The binding site on this bacterial RES domain-containing protein poses a problem of mixed chemistry. Aliphatic side chains, prolines and aromatic rings lie among arginines and carboxylates, spread over helices, strands and loops. A binder has to cover the nonpolar surface while leaving each charged group either a partner or access to water.

Target sequence: MSTLPPLARVDWRPAWRIVSSRFPPVGLFDAIADPGDLEAIYEIEGLTNPRLRQELGAISLVAPERRISGPGTTPIMAAFTHPNPEGSRFSTGDRGVYYAARDRETAIRETVYHRDRFLARTREPPCRIGMRCYAGDLVAALHDLRGGWPELHDPADYSASQRAAAAWRAAGSDGVVYDSVRHPGGQCVAVFHPDVLRPVVQGAHLTYFWNGERITHVSIADQSLAL

The starting design is a helical minibinder of 91 residues: MSSKDYTKEELEELVDEINEELDEVEEIEDVEEAEERMDEIKEEYEEIIAGVNDRVYKQKMIILLKILEGIVWYKKNGWTREESRKLINLW

A model of the two together, with the target as the first chain:
Amino acid sequence: MSTLPPLARVDWRPAWRIVSSRFPPVGLFDAIADPGDLEAIYEIEGLTNPRLRQELGAISLVAPERRISGPGTTPIMAAFTHPNPEGSRFSTGDRGVYYAARDRETAIRETVYHRDRFLARTREPPCRIGMRCYAGDLVAALHDLRGGWPELHDPADYSASQRAAAAWRAAGSDGVVYDSVRHPGGQCVAVFHPDVLRPVVQGAHLTYFWNGERITHVSIADQSLAL
Amino acid sequence: MSSKDYTKEELEELVDEINEELDEVEEIEDVEEAEERMDEIKEEYEEIIAGVNDRVYKQKMIILLKILEGIVWYKKNGWTREESRKLINLW
Repeated sequence: MSTLPPLARVDWRPAWRIVSSRFPPVGLFDAIADPGDLEAIYEIEGLTNPRLRQELGAISLVAPERRISGPGTTPIMAAFTHPNPEGSRFSTGDRGVYYAARDRETAIRETVYHRDRFLARTREPPCRIGMRCYAGDLVAALHDLRGGWPELHDPADYSASQRAAAAWRAAGSDGVVYDSVRHPGGQCVAVFHPDVLRPVVQGAHLTYFWNGERITHVSIADQSLAL
Repeated sequence: MSSKDYTKEELEELVDEINEELDEVEEIEDVEEAEERMDEIKEEYEEIIAGVNDRVYKQKMIILLKILEGIVWYKKNGWTREESRKLINLW
């Protein structure tokens, strides 16, 4: 797939992203005043600060002019500096991708599917999985795959979409908007660069209930305090 | 605390000292003890960091204190950093 799809304006207020609660809620990129300082802070040469390298991730995967920092940016930057080595629909694992959905239910169903596969492979015993829900406005021009490109919406084989994404990223694409395979009627984005995204805020906490074979239900924790 | 023009060597020594403190906390098994030690380290270094004039080293030290918070957070929840990273980008 070498032809760029048409661009569409995506304007979701908010877009929904869900990540594991196991990742610490410390705002490493939130604490950085100027993204232009990231190279100097992220000392590449030395064993002097291996902890910084480990926690900030592979900053070199993000071009200097596309890096972001400040409040609400760590959940965004982490997607690009900590790529999933097993890959995803639009990356072989060599690059990070920020995935989000138009609706929270879509984000839930997408992450349930991929966590089911991960937990099944690891043979995890029954457990509760804490998840963080982030909300952020997404206003971007993205290449539009909705209503077409069936090979790029394959439910199991991501090889065609991974090849297409590599070509489109090299051609300067900021990302794609596509149909959710795991939630019919839902829509998702795969964003290739962090500066396409606006800062996020943490929303509800979620609990996914793994029974040893699959996630059977999700609870959404509303904040309520007994007074 | 007053601002201070540290030499590069002094700044590197401060960074090294903070890293050694993080190593100490990481080895503490008792969560309450680790949390108490974290609070002491933050109290000691926050004023020093506020007085650092070099912008890059100041931000490095701020980030190290954030990482310290993360170390204690992992201990409080019984998780490992390595396992937790595997889970961040599953979509």

All structures and effects on binding described here are inferred by computation, and none is measured. Each step applies changes to the parent sequence, meaning the best design so far, and is judged against it. Changes always refer to binder residues.

The first step is I67Q/Y74V, both in helix 3. I67 rests against target L28, R51, L52 and E55, while Y74 only grazes target R22 and F23. The pair is predicted to be strongly deleterious and is discarded. Q67 hydrogen-bonds to target N49 and still meets R51 and L52, but loses L28 and E55, and V74 has no stable contact. A polar amide may be costly among the target's leucines, although removal of the tyrosine could also contribute.

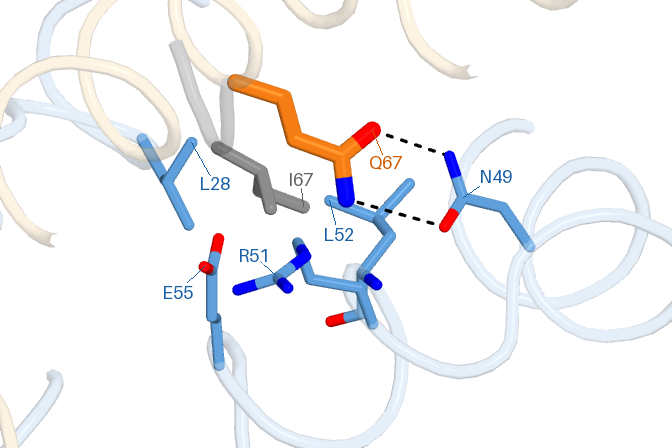
I67Q, with the old side chain in gray, the new one in orange and target L28, N49, R51, L52 and E55 in blue. Dashes in these pictures mark polar contacts in a single prediction; the text goes by what most predictions agree on, which may be fewer bonds.

Q59T/L87D alters helices 3 and 4. Q59 lies on target I32 and I41, and L87 lies on target R22 and F118, with a backbone hydrogen bond to R115. By the model, this design is more likely to bind, and it becomes the parent sequence. T59 keeps both isoleucine contacts, while D87 hydrogen-bonds to target S20 and forms a salt bridge with R115. A carboxylate plausibly suits this arginine-flanked spot better than leucine, though the two changes are not tested apart.

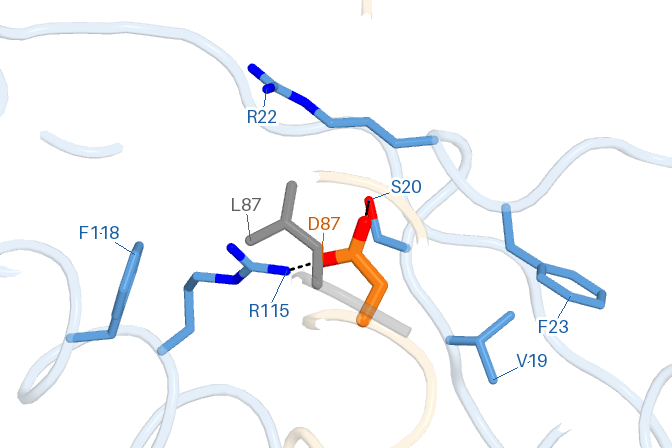
L87D beside target V19, S20, R22, F23, R115 and F118.

Next comes S84A/K86F in helix 4. S84 touches target R22 and hydrogen-bonds to its backbone, whereas K86 scarcely reaches target F118. The predicted effect is neutral, so the parent sequence stays. A84 remains against R22 without the hydrogen bond, and F86 meets target P85. Either these contacts matter little or the gain offsets the loss.

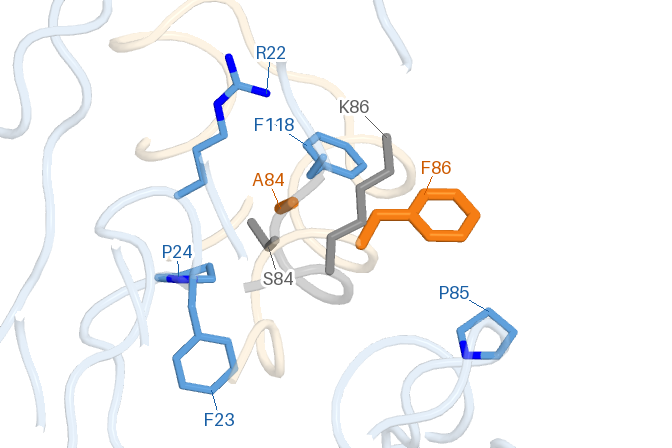
S84A/K86F with target R22, F23, P24, P85 and F118.

L22I/E69Q changes a helix 1 leucine that leans on target R51 and a helix 3 glutamate at the fringe of target V26. The design is about as likely to bind as before, by the model, and is not kept. Both new residues reproduce the old contacts, which probably explains the lack of effect.

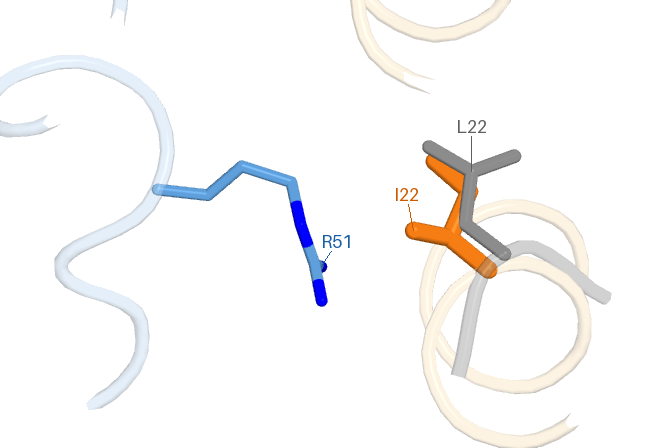
L22I next to target R51.

In N19D/G70I, the helix 1 asparagine hydrogen-bonds to target N49 and R51, and the helix 3 glycine makes only glancing contact with target V26. The step is predicted to be beneficial, and both changes carry forward. D19 forms a salt bridge and a backbone hydrogen bond with R51, and I70 reaches target P24, V26, L28 and E55. Charge pairing and the covering of a largely nonpolar patch are both reasonable explanations, and their shares are unknown.

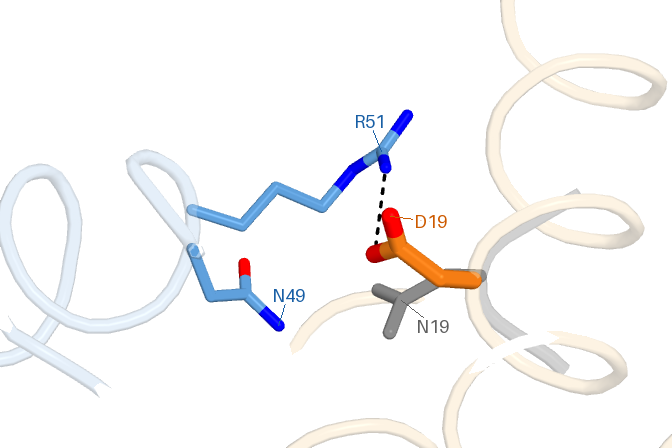
N19D with target N49 and R51.

W73Y/L90I follows. W73, in helix 3, spreads over the target loop from S21 to P25, and L90, in the C-terminal tail, sits against target R115 and F118. The model rates the result more likely to bind, making it the new parent sequence. Y73 stays on target P24 and P25 and adds a hydrogen bond to the S21 backbone, while I90 contacts target T111, R115 and M131. Tyrosine may help by combining a ring for the prolines with a hydroxyl for the backbone, and the branched isoleucine may fit its site better.

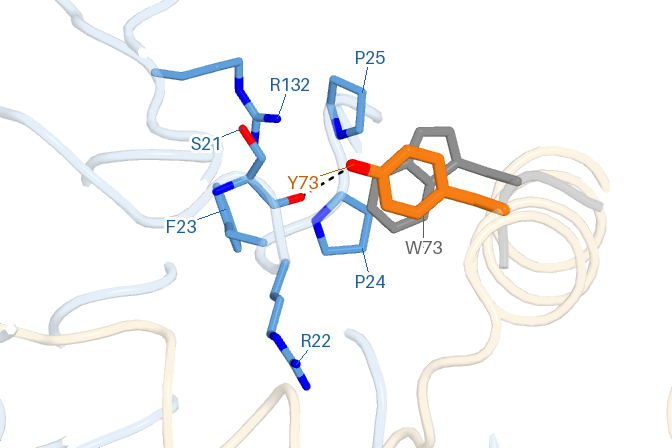
W73Y against target S21, R22, F23, P24, P25 and R132.

T59V/Y73N replaces the threonine on target I32 and I41 and the tyrosine on target S21, P24 and P25. This combination is predicted to be deleterious and is dropped. V59 keeps the threonine's partners, but N73 loses the hydrogen bond and hardly reaches the prolines. That makes the missing ring and hydroxyl the likelier cause.

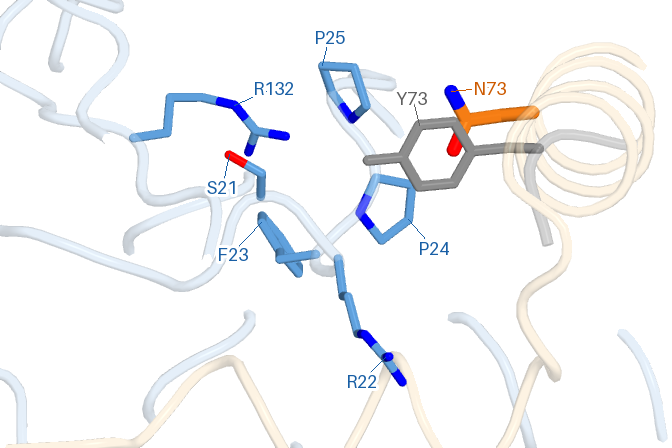
Y73N with target S21, R22, F23, P24, P25 and R132.

V56L/K66P falls within helix 3, where V56 contacts target D37 and A40, and K66 lies along target V26, L28 and A31. Binding is less likely by the model, and the parent sequence stands. L56 has the same partners as valine, whereas P66 gives up most of the lysine's contact. Proline is short and lacks the backbone NH that a helix uses, so it may both uncover the patch and distort helix 3.

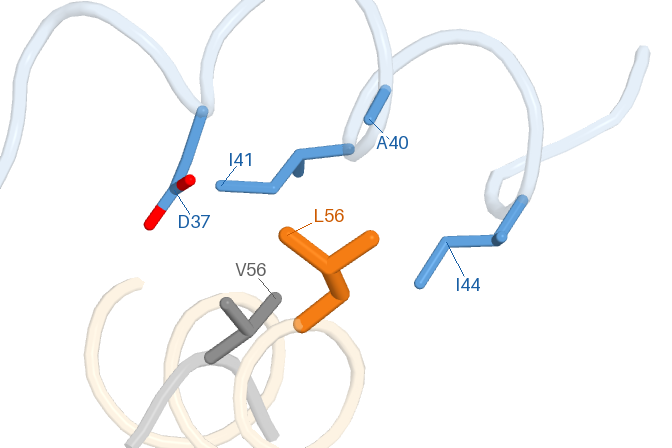
V56L near target D37, A40, I41 and I44.

E12K/R55F involves two charged residues. E12, in helix 1, hydrogen-bonds to the backbone of target E45 and lies close to its like charge. R55, in helix 3, forms salt bridges with target D34 and D37. The changes are predicted to be deleterious and are not retained. Neither K12 nor F55 holds a steady contact. Leaving the target aspartates unpaired is a plausible cost, possibly compounded by lost helix 1 packing on target I44.

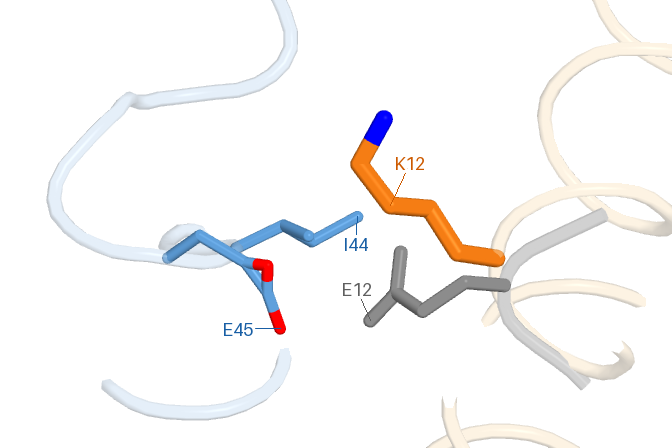
E12K with target I44 and E45.

Y73W/W91L exchanges the tyrosine on target S21, P24 and P25, along with the terminal tryptophan, which nestles among target Y99, A100, A101, A107, E110 and T111. The model finds this design less likely to bind, so it is set aside. W73 covers target R22, P24 and P25 without the S21 hydrogen bond, and L91 touches only T111. The lost bond, the reduced tail packing or both could be responsible.

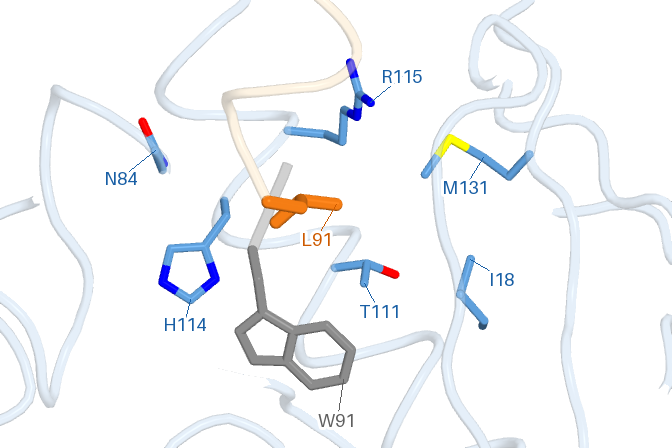
W91L, with the old binder laid onto the new pose, among target I18, N84, T111, H114, R115 and M131.

The next step is K66R/N89I. K66 runs along target V26, L28 and A31, and the tail residue N89 hydrogen-bonds with target R17, H82 and N84. The outcome is predicted to be neutral, and neither change is adopted. R66 keeps V26 and A31 and bonds to the backbone of target G27, while I89 trades its hydrogen bonds for contact with target R115. Arginine seems able to stand in for lysine, and the asparagine's bonds appear replaceable.

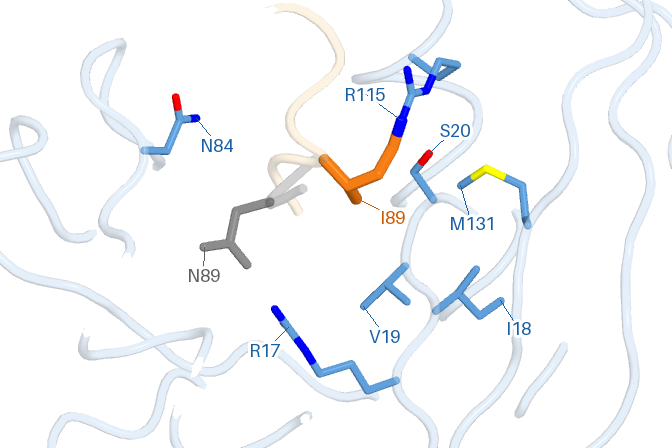
N89I with target R17, I18, V19, S20, N84, R115 and M131.

K66F/W79F changes the same lysine, on target V26, L28 and A31, and a loop tryptophan that rests on target S21 and R22. The prediction is deleterious, leaving the parent sequence in place. F66 retains the lysine's partners and adds target G27, while F79 keeps only R22. Binder helix 1 also loses contacts with target I44 and R51. The smaller ring at position 79 may matter, but the local contacts do not clearly explain the result.

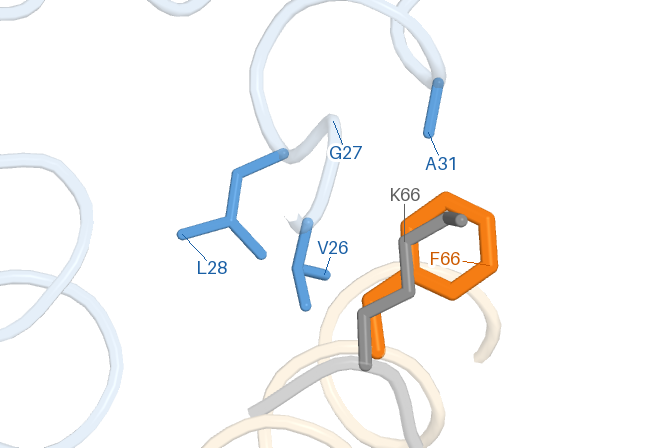
K66F against target V26, G27, L28 and A31.

E12N/W91Q puts amides in place of the glutamate beside target E45 and the tryptophan in the pocket around target Y99 and T111. By the model, binding is neither more nor less likely, and the parent sequence is unchanged. N12 hydrogen-bonds to E45 without charge repulsion. Q91 contacts target S88, Y99 and H114, with hydrogen bonds to H114 and the backbone of target R89. These polar contacts, perhaps with the relief at position 12, may compensate for the lost ring.

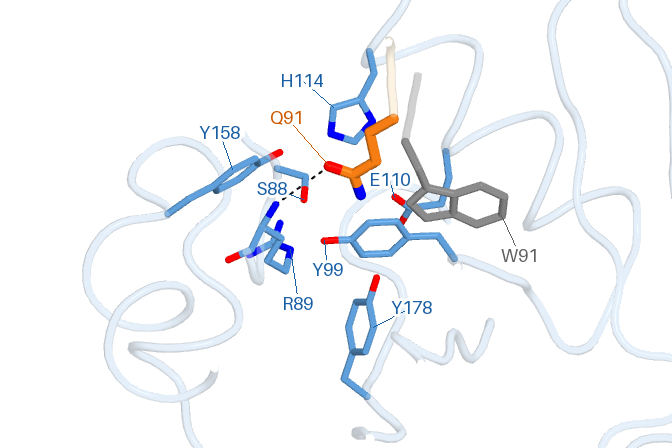
W91Q among target S88, R89, Y99, E110, H114, Y158 and Y178.

Y73L/W91H returns to the tyrosine on the target's S21, P24 and P25 and the tryptophan in its Y99 pocket. The pair is predicted to be deleterious and is rejected. L73 only brushes P25, and H91 is left with a backbone hydrogen bond to target H114. Packing thins at both sites, so either could account for the decline.

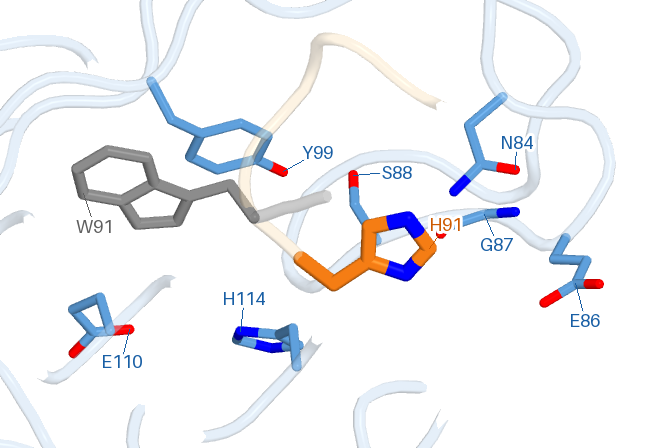
W91H with target N84, E86, G87, S88, Y99, E110 and H114.

W79Q/W91N replaces the tryptophan on target S21 and R22 and the one in the target's Y99 pocket. The resulting design is less likely to bind, by the model, and goes no further. Q79 touches R22 and bonds to its backbone but loses S21, and N91 contacts only Y99. Asparagine may be too short for the bonds that glutamine makes at position 91, and the loss of W79 may add to the cost.

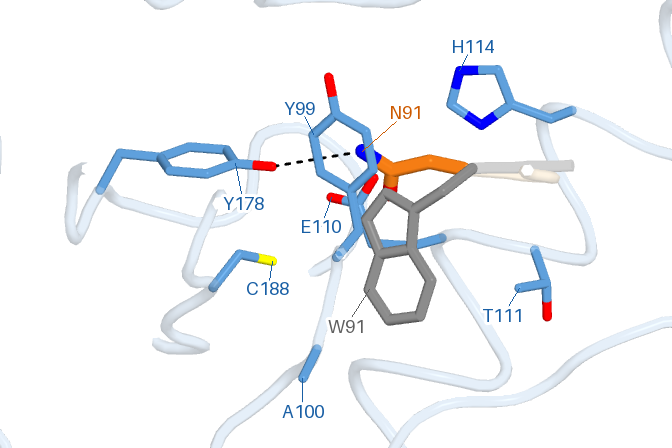
W91N near target Y99, A100, E110, T111, H114, Y178 and C188.

E12I/N89V changes the glutamate next to target E45 and the asparagine bonded to target R17, H82 and N84. This step is predicted to be neutral and is not carried forward. I12 has no lasting contact, while V89 lies against H82 and N84 and keeps the backbone hydrogen bond to N84. Both original side chains thus seem dispensable, which points to R55F, or to lysine specifically at position 12, as the liability in E12K/R55F.

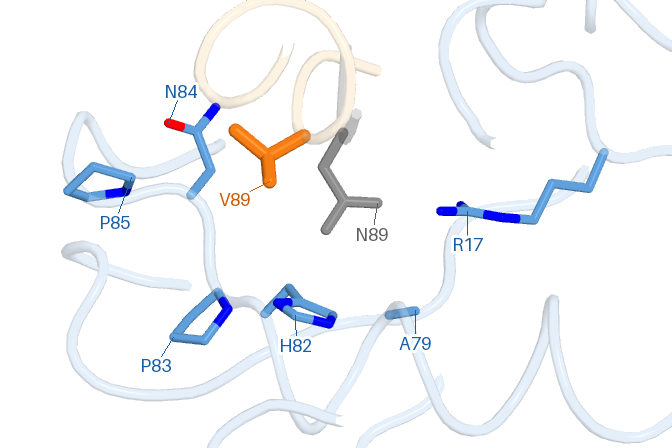
N89V with target R17, A79, H82, P83, N84 and P85.

The best design overall carries N19D/Q59T/G70I/W73Y/L87D/L90I. By the model, it is far more likely to bind than the starting design, and its interface is predicted with confidence.

Final sequence: MSSKDYTKEELEELVDEIDEELDEVEEIEDVEEAEERMDEIKEEYEEIIAGVNDRVYKTKMIILLKILEIIVYYKKNGWTREESRKDINIW

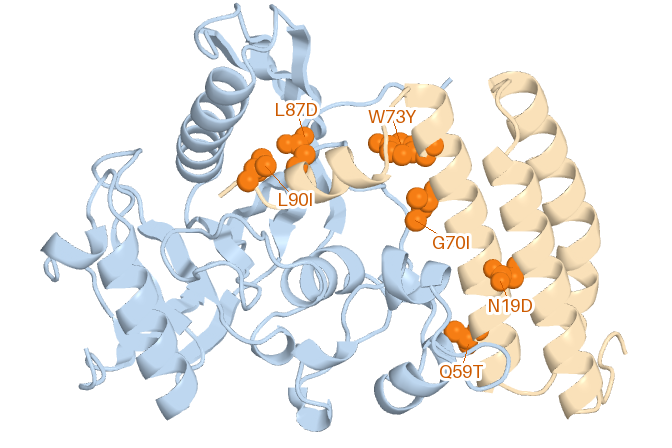
The final complex, with the target in pale blue, the binder in pale orange and the side chains that differ from the start as orange spheres.

Against this target, the predictions favor a largely nonpolar face on helix 3, bordered by complementary charges. Binder T59 and I63 cover target I32, I67 covers target L52, and I70 covers target P24, V26 and L28. At binder position 73, tyrosine is the preferred residue among those tried, offering a ring to the prolines and a hydrogen bond to target S21. Acidic side chains suit the target's arginines, with binder D19 and D23 facing R51 and binder D87 between R22 and R115, while binder R55 pairs with target D34 and D37. Because the changes come in pairs, these individual roles remain inferences.

The predictions also favor a long, basic side chain at binder position 66, tryptophan at 79 and isoleucine at 90. Position 91 suits a pocket-filling tryptophan, with a hydrogen-bonding glutamine tolerated alongside E12N. Position 89 accepts branched nonpolar residues, and position 12 accepts asparagine or isoleucine. The changes to avoid, by the model, are a polar residue at 67 combined with loss of Y74, proline within helix 3, removal of the charge at 55, replacement of Y73 or W79, and residues at 91 that give up packing without gaining side-chain hydrogen bonds.